# Designing a minibinder against a PTS EIIA type-2 domain-containing protein

This site on a PTS EIIA type-2 domain-containing protein from Fusobacteriaceae poses a mixed chemical problem: a binder must cover a largely nonpolar helical surface while accommodating the charged and hydrogen-bonding groups on it.

Target sequence: MKFSSYLNPDYIFPCLEVKSKEEIIRTIVDKVAEDNKMVSEQKNEIIKNILKREEEISTCIGNGIFLPHTRMIDFSDFIIAVATVKNKLEAEIGGTNQTDDIKVVFLIISDVLKNKNLLKAMSAISKIALKNPEIIEKIKTATHEKQILELLSANDIEIEHKIIAEDVLSPEIKPARENDTLEEIAKRLIIEQKSALPVLREDGILLGEITERELIGFGMPEHLSLMSDLNFLTVGEPFEEYLINESTMTIKDIYRKDIKHLLIDKDTPIMEICFKMVYKGMHRLYVVNPKDNKYLGIINRSDIIKKVLHI

Starting binder, 70 residues: PTEAERVAQRVREVAARLSREDAQLIEIMAQTMLSQMRGAGLSDGDTAEALRGFLRLTQAYLAEQQRARQ

Co-folded model of the target and the binder:
Amino acid sequence: MKFSSYLNPDYIFPCLEVKSKEEIIRTIVDKVAEDNKMVSEQKNEIIKNILKREEEISTCIGNGIFLPHTRMIDFSDFIIAVATVKNKLEAEIGGTNQTDDIKVVFLIISDVLKNKNLLKAMSAISKIALKNPEIIEKIKTATHEKQILELLSANDIEIEHKIIAEDVLSPEIKPARENDTLEEIAKRLIIEQKSALPVLREDGILLGEITERELIGFGMPEHLSLMSDLNFLTVGEPFEEYLINESTMTIKDIYRKDIKHLLIDKDTPIMEICFKMVYKGMHRLYVVNPKDNKYLGIINRSDIIKKVLHI
Amino acid sequence: PTEAERVAQRVREVAARLSREDAQLIEIMAQTMLSQMRGAGLSDGDTAEALRGFLRLTQAYLAEQQRARQ
Repeated sequence: MKFSSYLNPDYIFPCLEVKSKEEIIRTIVDKVAEDNKMVSEQKNEIIKNILKREEEISTCIGNGIFLPHTRMIDFSDFIIAVATVKNKLEAEIGGTNQTDDIKVVFLIISDVLKNKNLLKAMSAISKIALKNPEIIEKIKTATHEKQILELLSANDIEIEHKIIAEDVLSPEIKPARENDTLEEIAKRLIIEQKSALPVLREDGILLGEITERELIGFGMPEHLSLMSDLNFLTVGEPFEEYLINESTMTIKDIYRKDIKHLLIDKDTPIMEICFKMVYKGMHRLYVVNPKDNKYLGIINRSDIIKKVLHI
Repeated sequence: PTEAERVAQRVREVAARLSREDAQLIEIMAQTMLSQMRGAGLSDGDTAEALRGFLRLTQAYLAEQQRARQ
């Protein structure tokens, strides 16, 4: 997605006269709050969080660029405000003992759940500073928000959108345990509308998966999957054992352990994920830490479609 | 439109003959190739050639799926 697509001309403020980083932050957040209800409602907490983060280490990165930012709980927006500073204002460059004059400010407010967008936006701004410093020089002297928007749009940078497994996984699924009953698992698959649940050890190591197939297979007589035509009449009702035992029997001997082909790590590229789902016929993938096989999340086809296509 | 964009559109047209979920995932793959190759500085011609390889893969997959239905 293009960096300029995150810009709103109502959040571009050229030629500010400000005496400190704190005044920059307060001024910009106050102005954004005039046109954004969510910012207005959380204004004081936003300012407090940005100032706290800035105290830990300066977000001045050189070339006159200042990147005050925060992540907010219950903030369903992603805001980039741009400002320029008319007066001379010296500040320390983060991680150094060198100083720089603040001239261009990118103030970013993000949701805690969209942390990747924050990091990608900051990386894009740093890339502009390194590869196209002439754009930054022109922005420093701009007098109108349209000039700044045009400069950033005309020399637009693709926010590098290397979508990986971590970006599309679903972490909120409560996993199954070996001692969960068939009834509990069946109810969860139905109620949560899930095709599968990961089965975890107490320490979070992925042991396998349980699906409707394993539940139905448990209730079927052993011979139905192997029968020739005539022996099905000699077995009991297909689900009788399931119906009698579902509230007391556990999934311990039922869940599927042979799932190595479904495992990926958090850095697996979206191309590989989609390839496996289409051309290898996989309906889901489990994201694990490769060093210890601890479970990080599940990816279904619908997760990819919703999170990548925004449908 | 660029040559790469025309080839990506051809991939979508072939993928539309697959299941809805397959077509959607193939669209993500085609857009990912287009975006990442351009971001890496590949020419339109080089990007289009890679997408033609993906088109051939998609066509072969469609043929396989059609045989499985018979």

The binder's second helix initially lay across target residues including M271, C274, V278, R301 and L309, while its third helix met Y279. All structures and outcomes here were computed, so any effect on binding is a prediction and not a measurement. Each variant was made from, and compared with, the best design so far, called the parent sequence.

## 1. L25M and M33Q

L25M with M33Q ranked far worse, and no reliable complex was predicted. In the binder's second helix, L25 had rested against target V278, R301 and I304, and M33 against target M271. A more flexible chain at 25 or a polar amide at 33 may have loosened that packing.

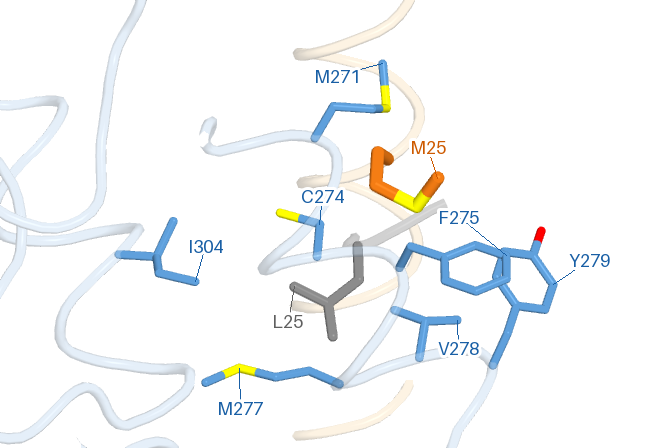
L25M near target C274, V278 and I304, with the old side chain gray, the new one orange and target residues blue. The close-ups each come from a single predicted structure, whose polar contacts are dashed; the text follows the consensus of the predictions, so the two can differ.

## 2. V11T and Q31E

V11T and Q31E together ranked better and were carried forward. Neither position, in the first and second helices respectively, touched the target consistently before or after. Binder L57 gained contact with target F275, but any link to either mutation was indirect.

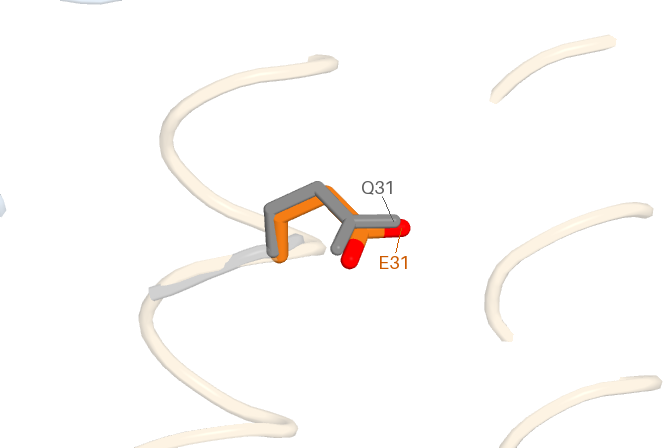
Q31E, with no target residue close enough to draw.

## 3. L25Y and M29V

Combining L25Y with M29V gave a far worse ranking and an uncertain placement. Binder M29 had reached target M271, C274, F275 and Y279. Valine is probably too short to span them, and tyrosine may have crowded the space that L25 occupied.

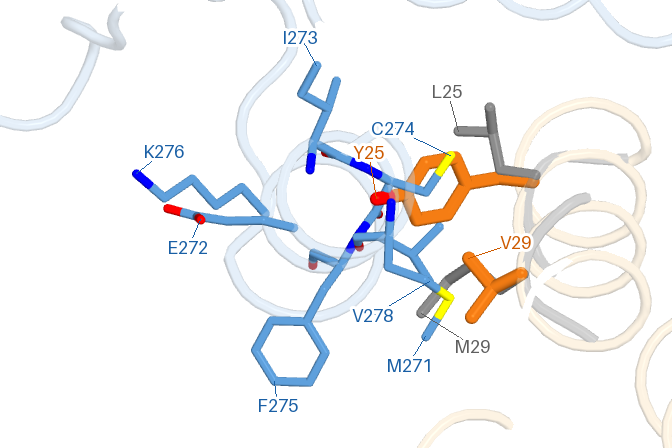
L25Y and M29V laid onto the parent's pose, near target M271, C274, F275 and V278.

## 4. I28H

I28H alone ranked far worse, leaving no dependable binding mode. Binder I28 had nestled among target C274, I304, V308 and L309. A flat, polar imidazole probably suits this hydrophobic patch poorly.

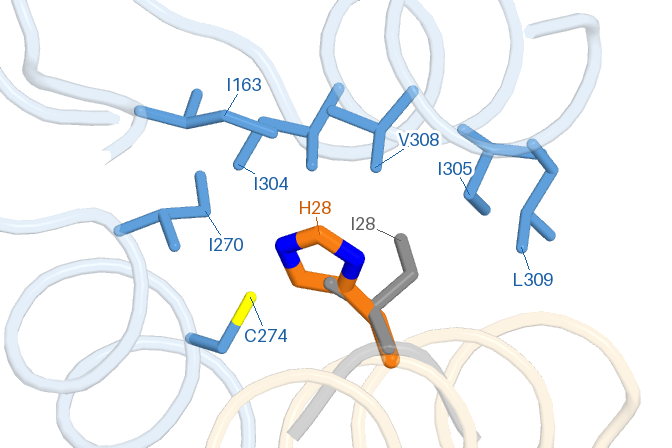
I28H laid onto the parent's pose, near target C274, I304, V308 and L309.

## 5. E27H and T58N

The variant with E27H and T58N ranked better and became the parent sequence. Binder H27 grazed target L309, where E27 had made no lasting contact. In the third helix, N58 kept the hydrogen bond that T58 had made to target Y279.

Binder D22 also gained packing against target V278, and L25 against M277, while binder I26, T32 and L57 lost contact with Y279, I270 and F275 respectively. This suggests a small shift in seating, attributable to neither mutation alone.

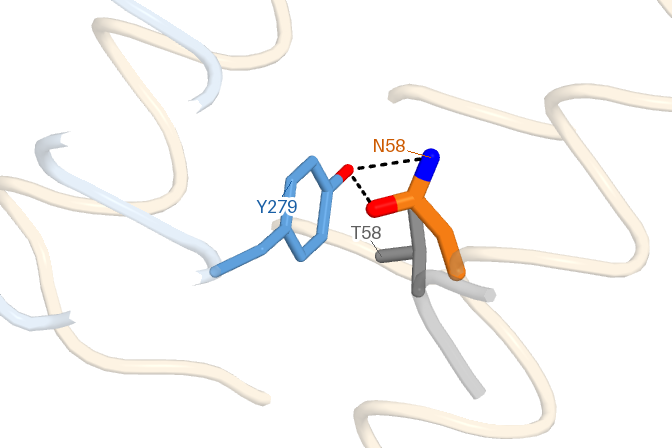
T58N beside target Y279.

## 6. H27I and I28S

H27I plus I28S ranked far worse, and the binder could not be placed reliably. H27 had only brushed target L309, whereas I28 had pressed against V308 and L309. Small, polar serine is the likelier cause, since variant 4 had shown position 28 to be sensitive.

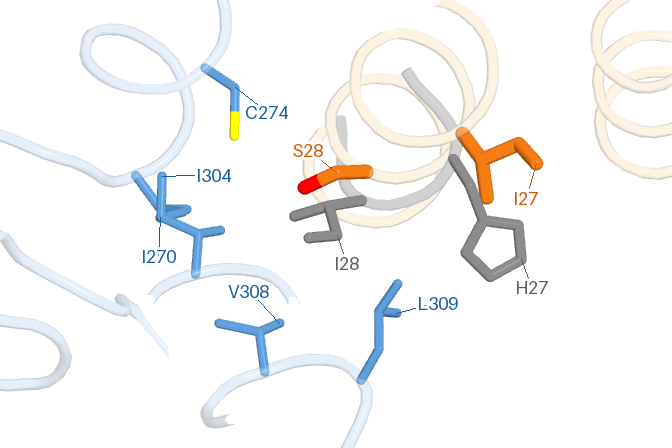
I28S and H27I laid onto the parent's pose, near target C274, V308 and L309.

## 7. D22E, L25I and M33I

D22E, L25I and M33I made the ranking far worse, with no trustworthy complex. Binder D22 had formed a salt bridge with target R301 and touched V278, L25 had met C274, M277, V278, R301 and I304, and M33 had covered M271. Charge and hydrophobicity were preserved, so side-chain length or branching probably mattered.

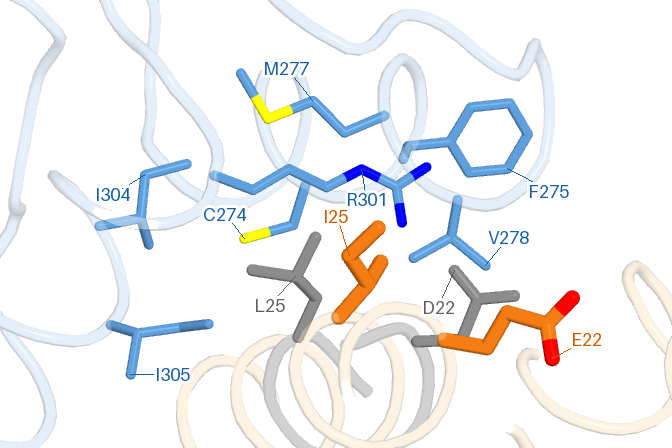
L25I and D22E laid onto the parent's pose, near target V278, R301 and I304.

## 8. D22E and M33Y

Paired with M33Y, D22E again ranked far worse, and the docking was uncertain. The longer glutamate may have misplaced the charge facing target R301, or the rigid tyrosine may have fitted poorly against target M271. Both D22E variants also changed M33, so the effects could not be separated.

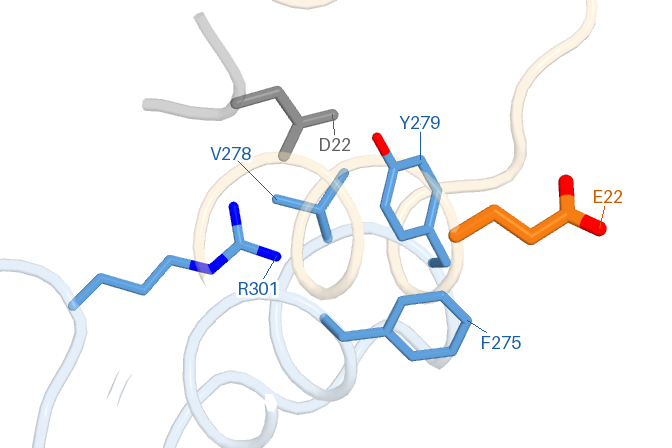
D22E laid onto the parent's pose, near target V278 and R301.

## 9. E21R and Y61H

A far worse ranking followed E21R and Y61H, without a credible binding mode. Binder E21 had lightly touched target R301, which arginine would be expected to repel. Binder Y61 had leaned on target V278 and Y279 and hydrogen-bonded to the V278 backbone, a reach that histidine probably could not match.

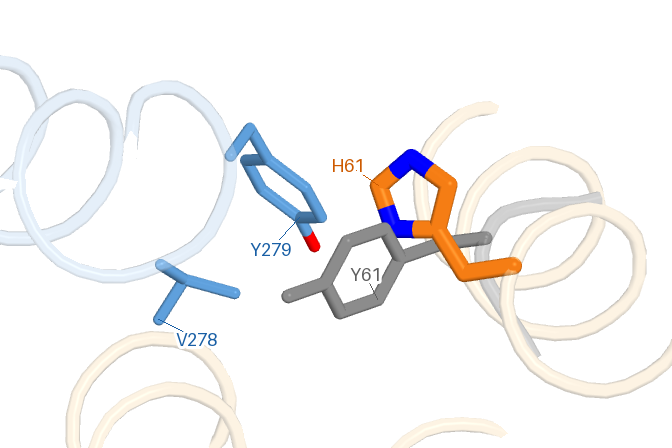
Y61H laid onto the parent's pose, beside target V278 and Y279.

## 10. A30L

A30L ranked better and was kept. Neither side chain at this second-helix position made persistent contact with the target, and binder L25 lost its contact with target M277. Leucine may have improved the binder's own packing, but the interface contacts did not explain the gain.

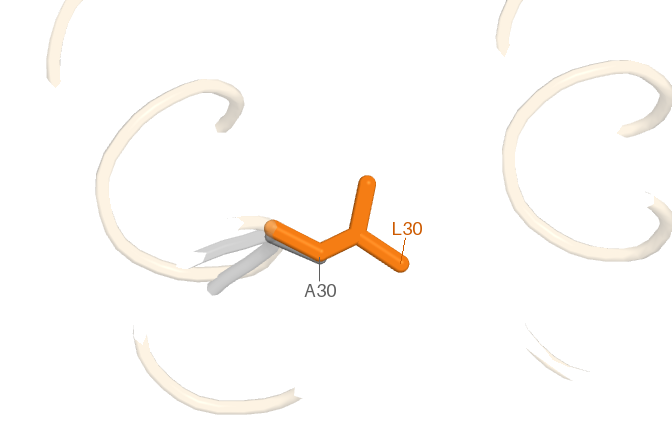
A30L, with no target residue near enough to show.

## 11. L57G and Y61V

With L57G and Y61V, the design ranked far worse and had no well-defined placement. Both third-helix residues had packed against target Y279. These mutations removed much of that cover along with the hydroxyl that bonded to the target V278 backbone, and glycine may also have destabilized the helix.

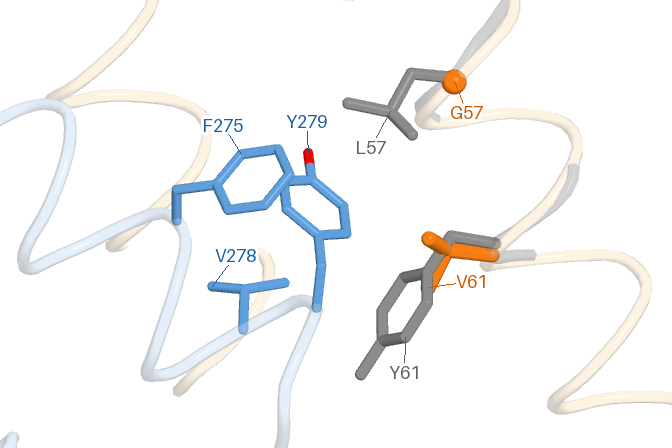
Y61V and L57G laid onto the parent's pose, near target F275, V278 and Y279.

## 12. L42N

L42N by itself ranked far worse, yielding no reliable complex. Binder L42 sat in a loop with no regular target contact, so the interface offered no explanation. An effect on the binder's fold is possible.

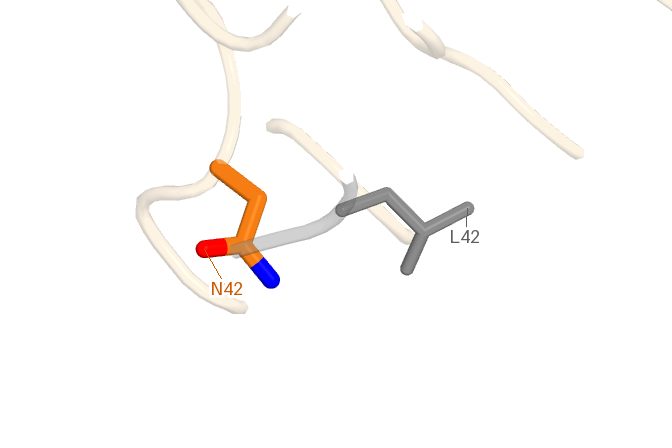
L42N laid onto the parent's pose, with no target residue within drawing range.

## 13. E21S and L57V

E21S and L57V left the design ranked far worse and its position in doubt. Serine could not reproduce the salt bridge between binder E21 and target R301, and valine may have fallen short of target Y279, which L57 had touched.

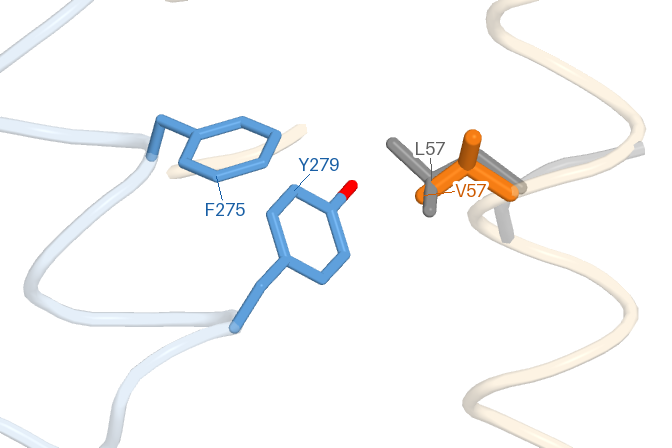
L57V laid onto the parent's pose, near target F275 and Y279.

## 14. E21K, L25F and F54H

The combination of E21K, L25F and F54H ranked far worse, with no convincing docked structure. Lysine reversed the charge paired with target R301, and phenylalanine added bulk where L25 had fitted among target C274, V278, R301 and I304. Histidine made the third-helix partner of target Y279 more polar. Any of these could have been responsible.

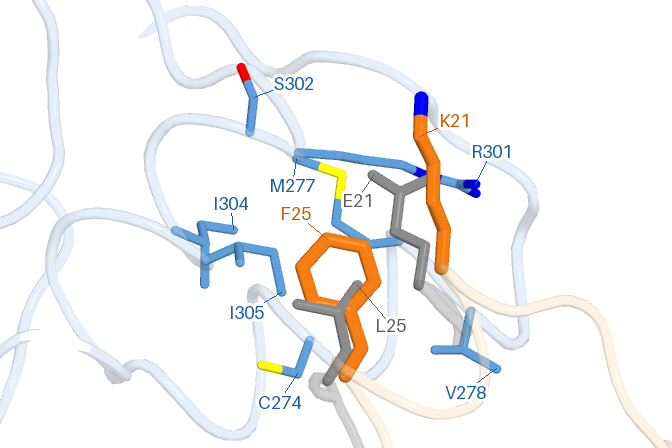
L25F and E21K near target V278, R301 and I304.

## 15. Q24L, L42N and T47I

Q24L, L42N and T47I together ranked better, and all were carried forward. Binder Q24 had touched target I305 and L309; L24 kept both and added I311, plausibly because leucine suits these aliphatic neighbors. Positions 42 and 47 made no sustained target contact before or after.

L42N had ranked far worse alone, so its effect apparently depended on context. I47 may have restored internal packing, but no variant tested that separately.

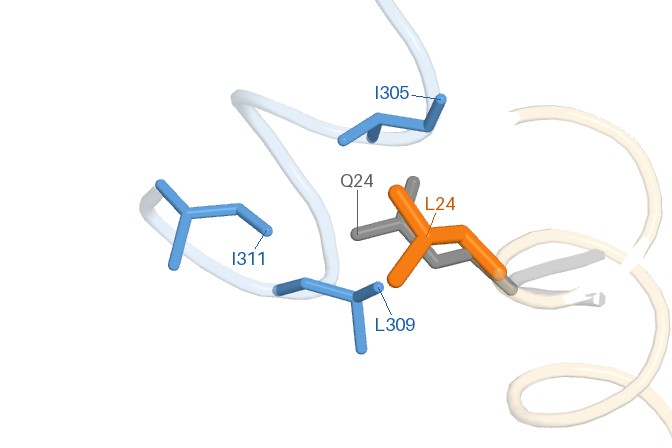
Q24L beside target I305, L309 and I311.

## 16. R20E, R38E and F54L

R20E, R38E and F54L ranked far worse, and the predicted placement was unreliable. Binder R20 had skimmed target I311, R38 had made no stable contact, and F54 had packed against target Y279. Either the lost aromatic ring or the charge reversals in the second helix could explain the drop.

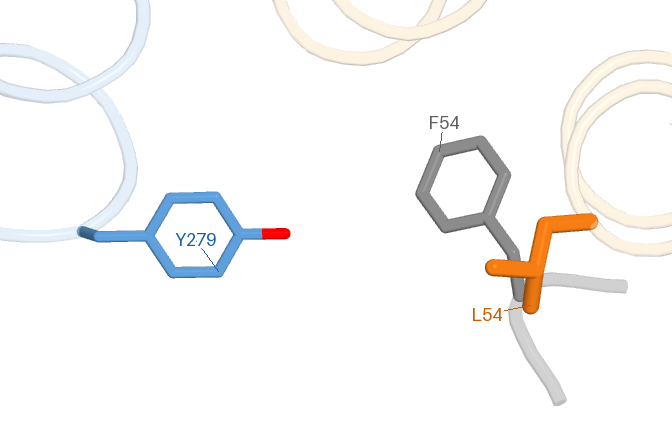
F54L beside target Y279.

## The resulting design

Variant 15 was the best overall, ranking far better than the start with a confidently predicted interface. It carried V11T, Q24L, E27H, A30L, Q31E, L42N, T47I and T58N, and its unchanged S35 hydrogen-bonded to target E158.

Final sequence: PTEAERVAQRTREVAARLSREDALLIHIMLETMLSQMRGAGNSDGDIAEALRGFLRLNQAYLAEQQRARQ

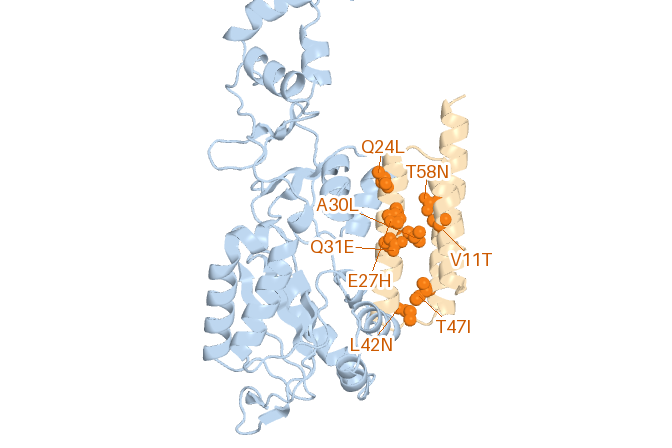
The final complex, with the target pale blue, the binder pale orange and the side chains that differ from the start as orange spheres.

## What this target wants from a binder

The predictions favored an aliphatic face on the binder's second helix: L25 against target V278 and I304, I28 against V308 and L309, the long M29 between M271 and Y279, and M33 on M271. Leucine at 24 extended this face to target I311. Acidic residues at binder 21 and 22 suited target R301.

On the third helix, the predictions favored F54, L57 and Y61 around target Y279, with a hydrogen-bonding threonine or asparagine at 58 and the Y61 hydroxyl reaching the target V278 backbone.

They disfavored polar residues at 28, reshaping of 25, 29 or 33, loss of the acid at 21, and smaller side chains at 54, 57 or 61. Of these, only I28H was tested alone, so the rest remain inferences from combined mutations.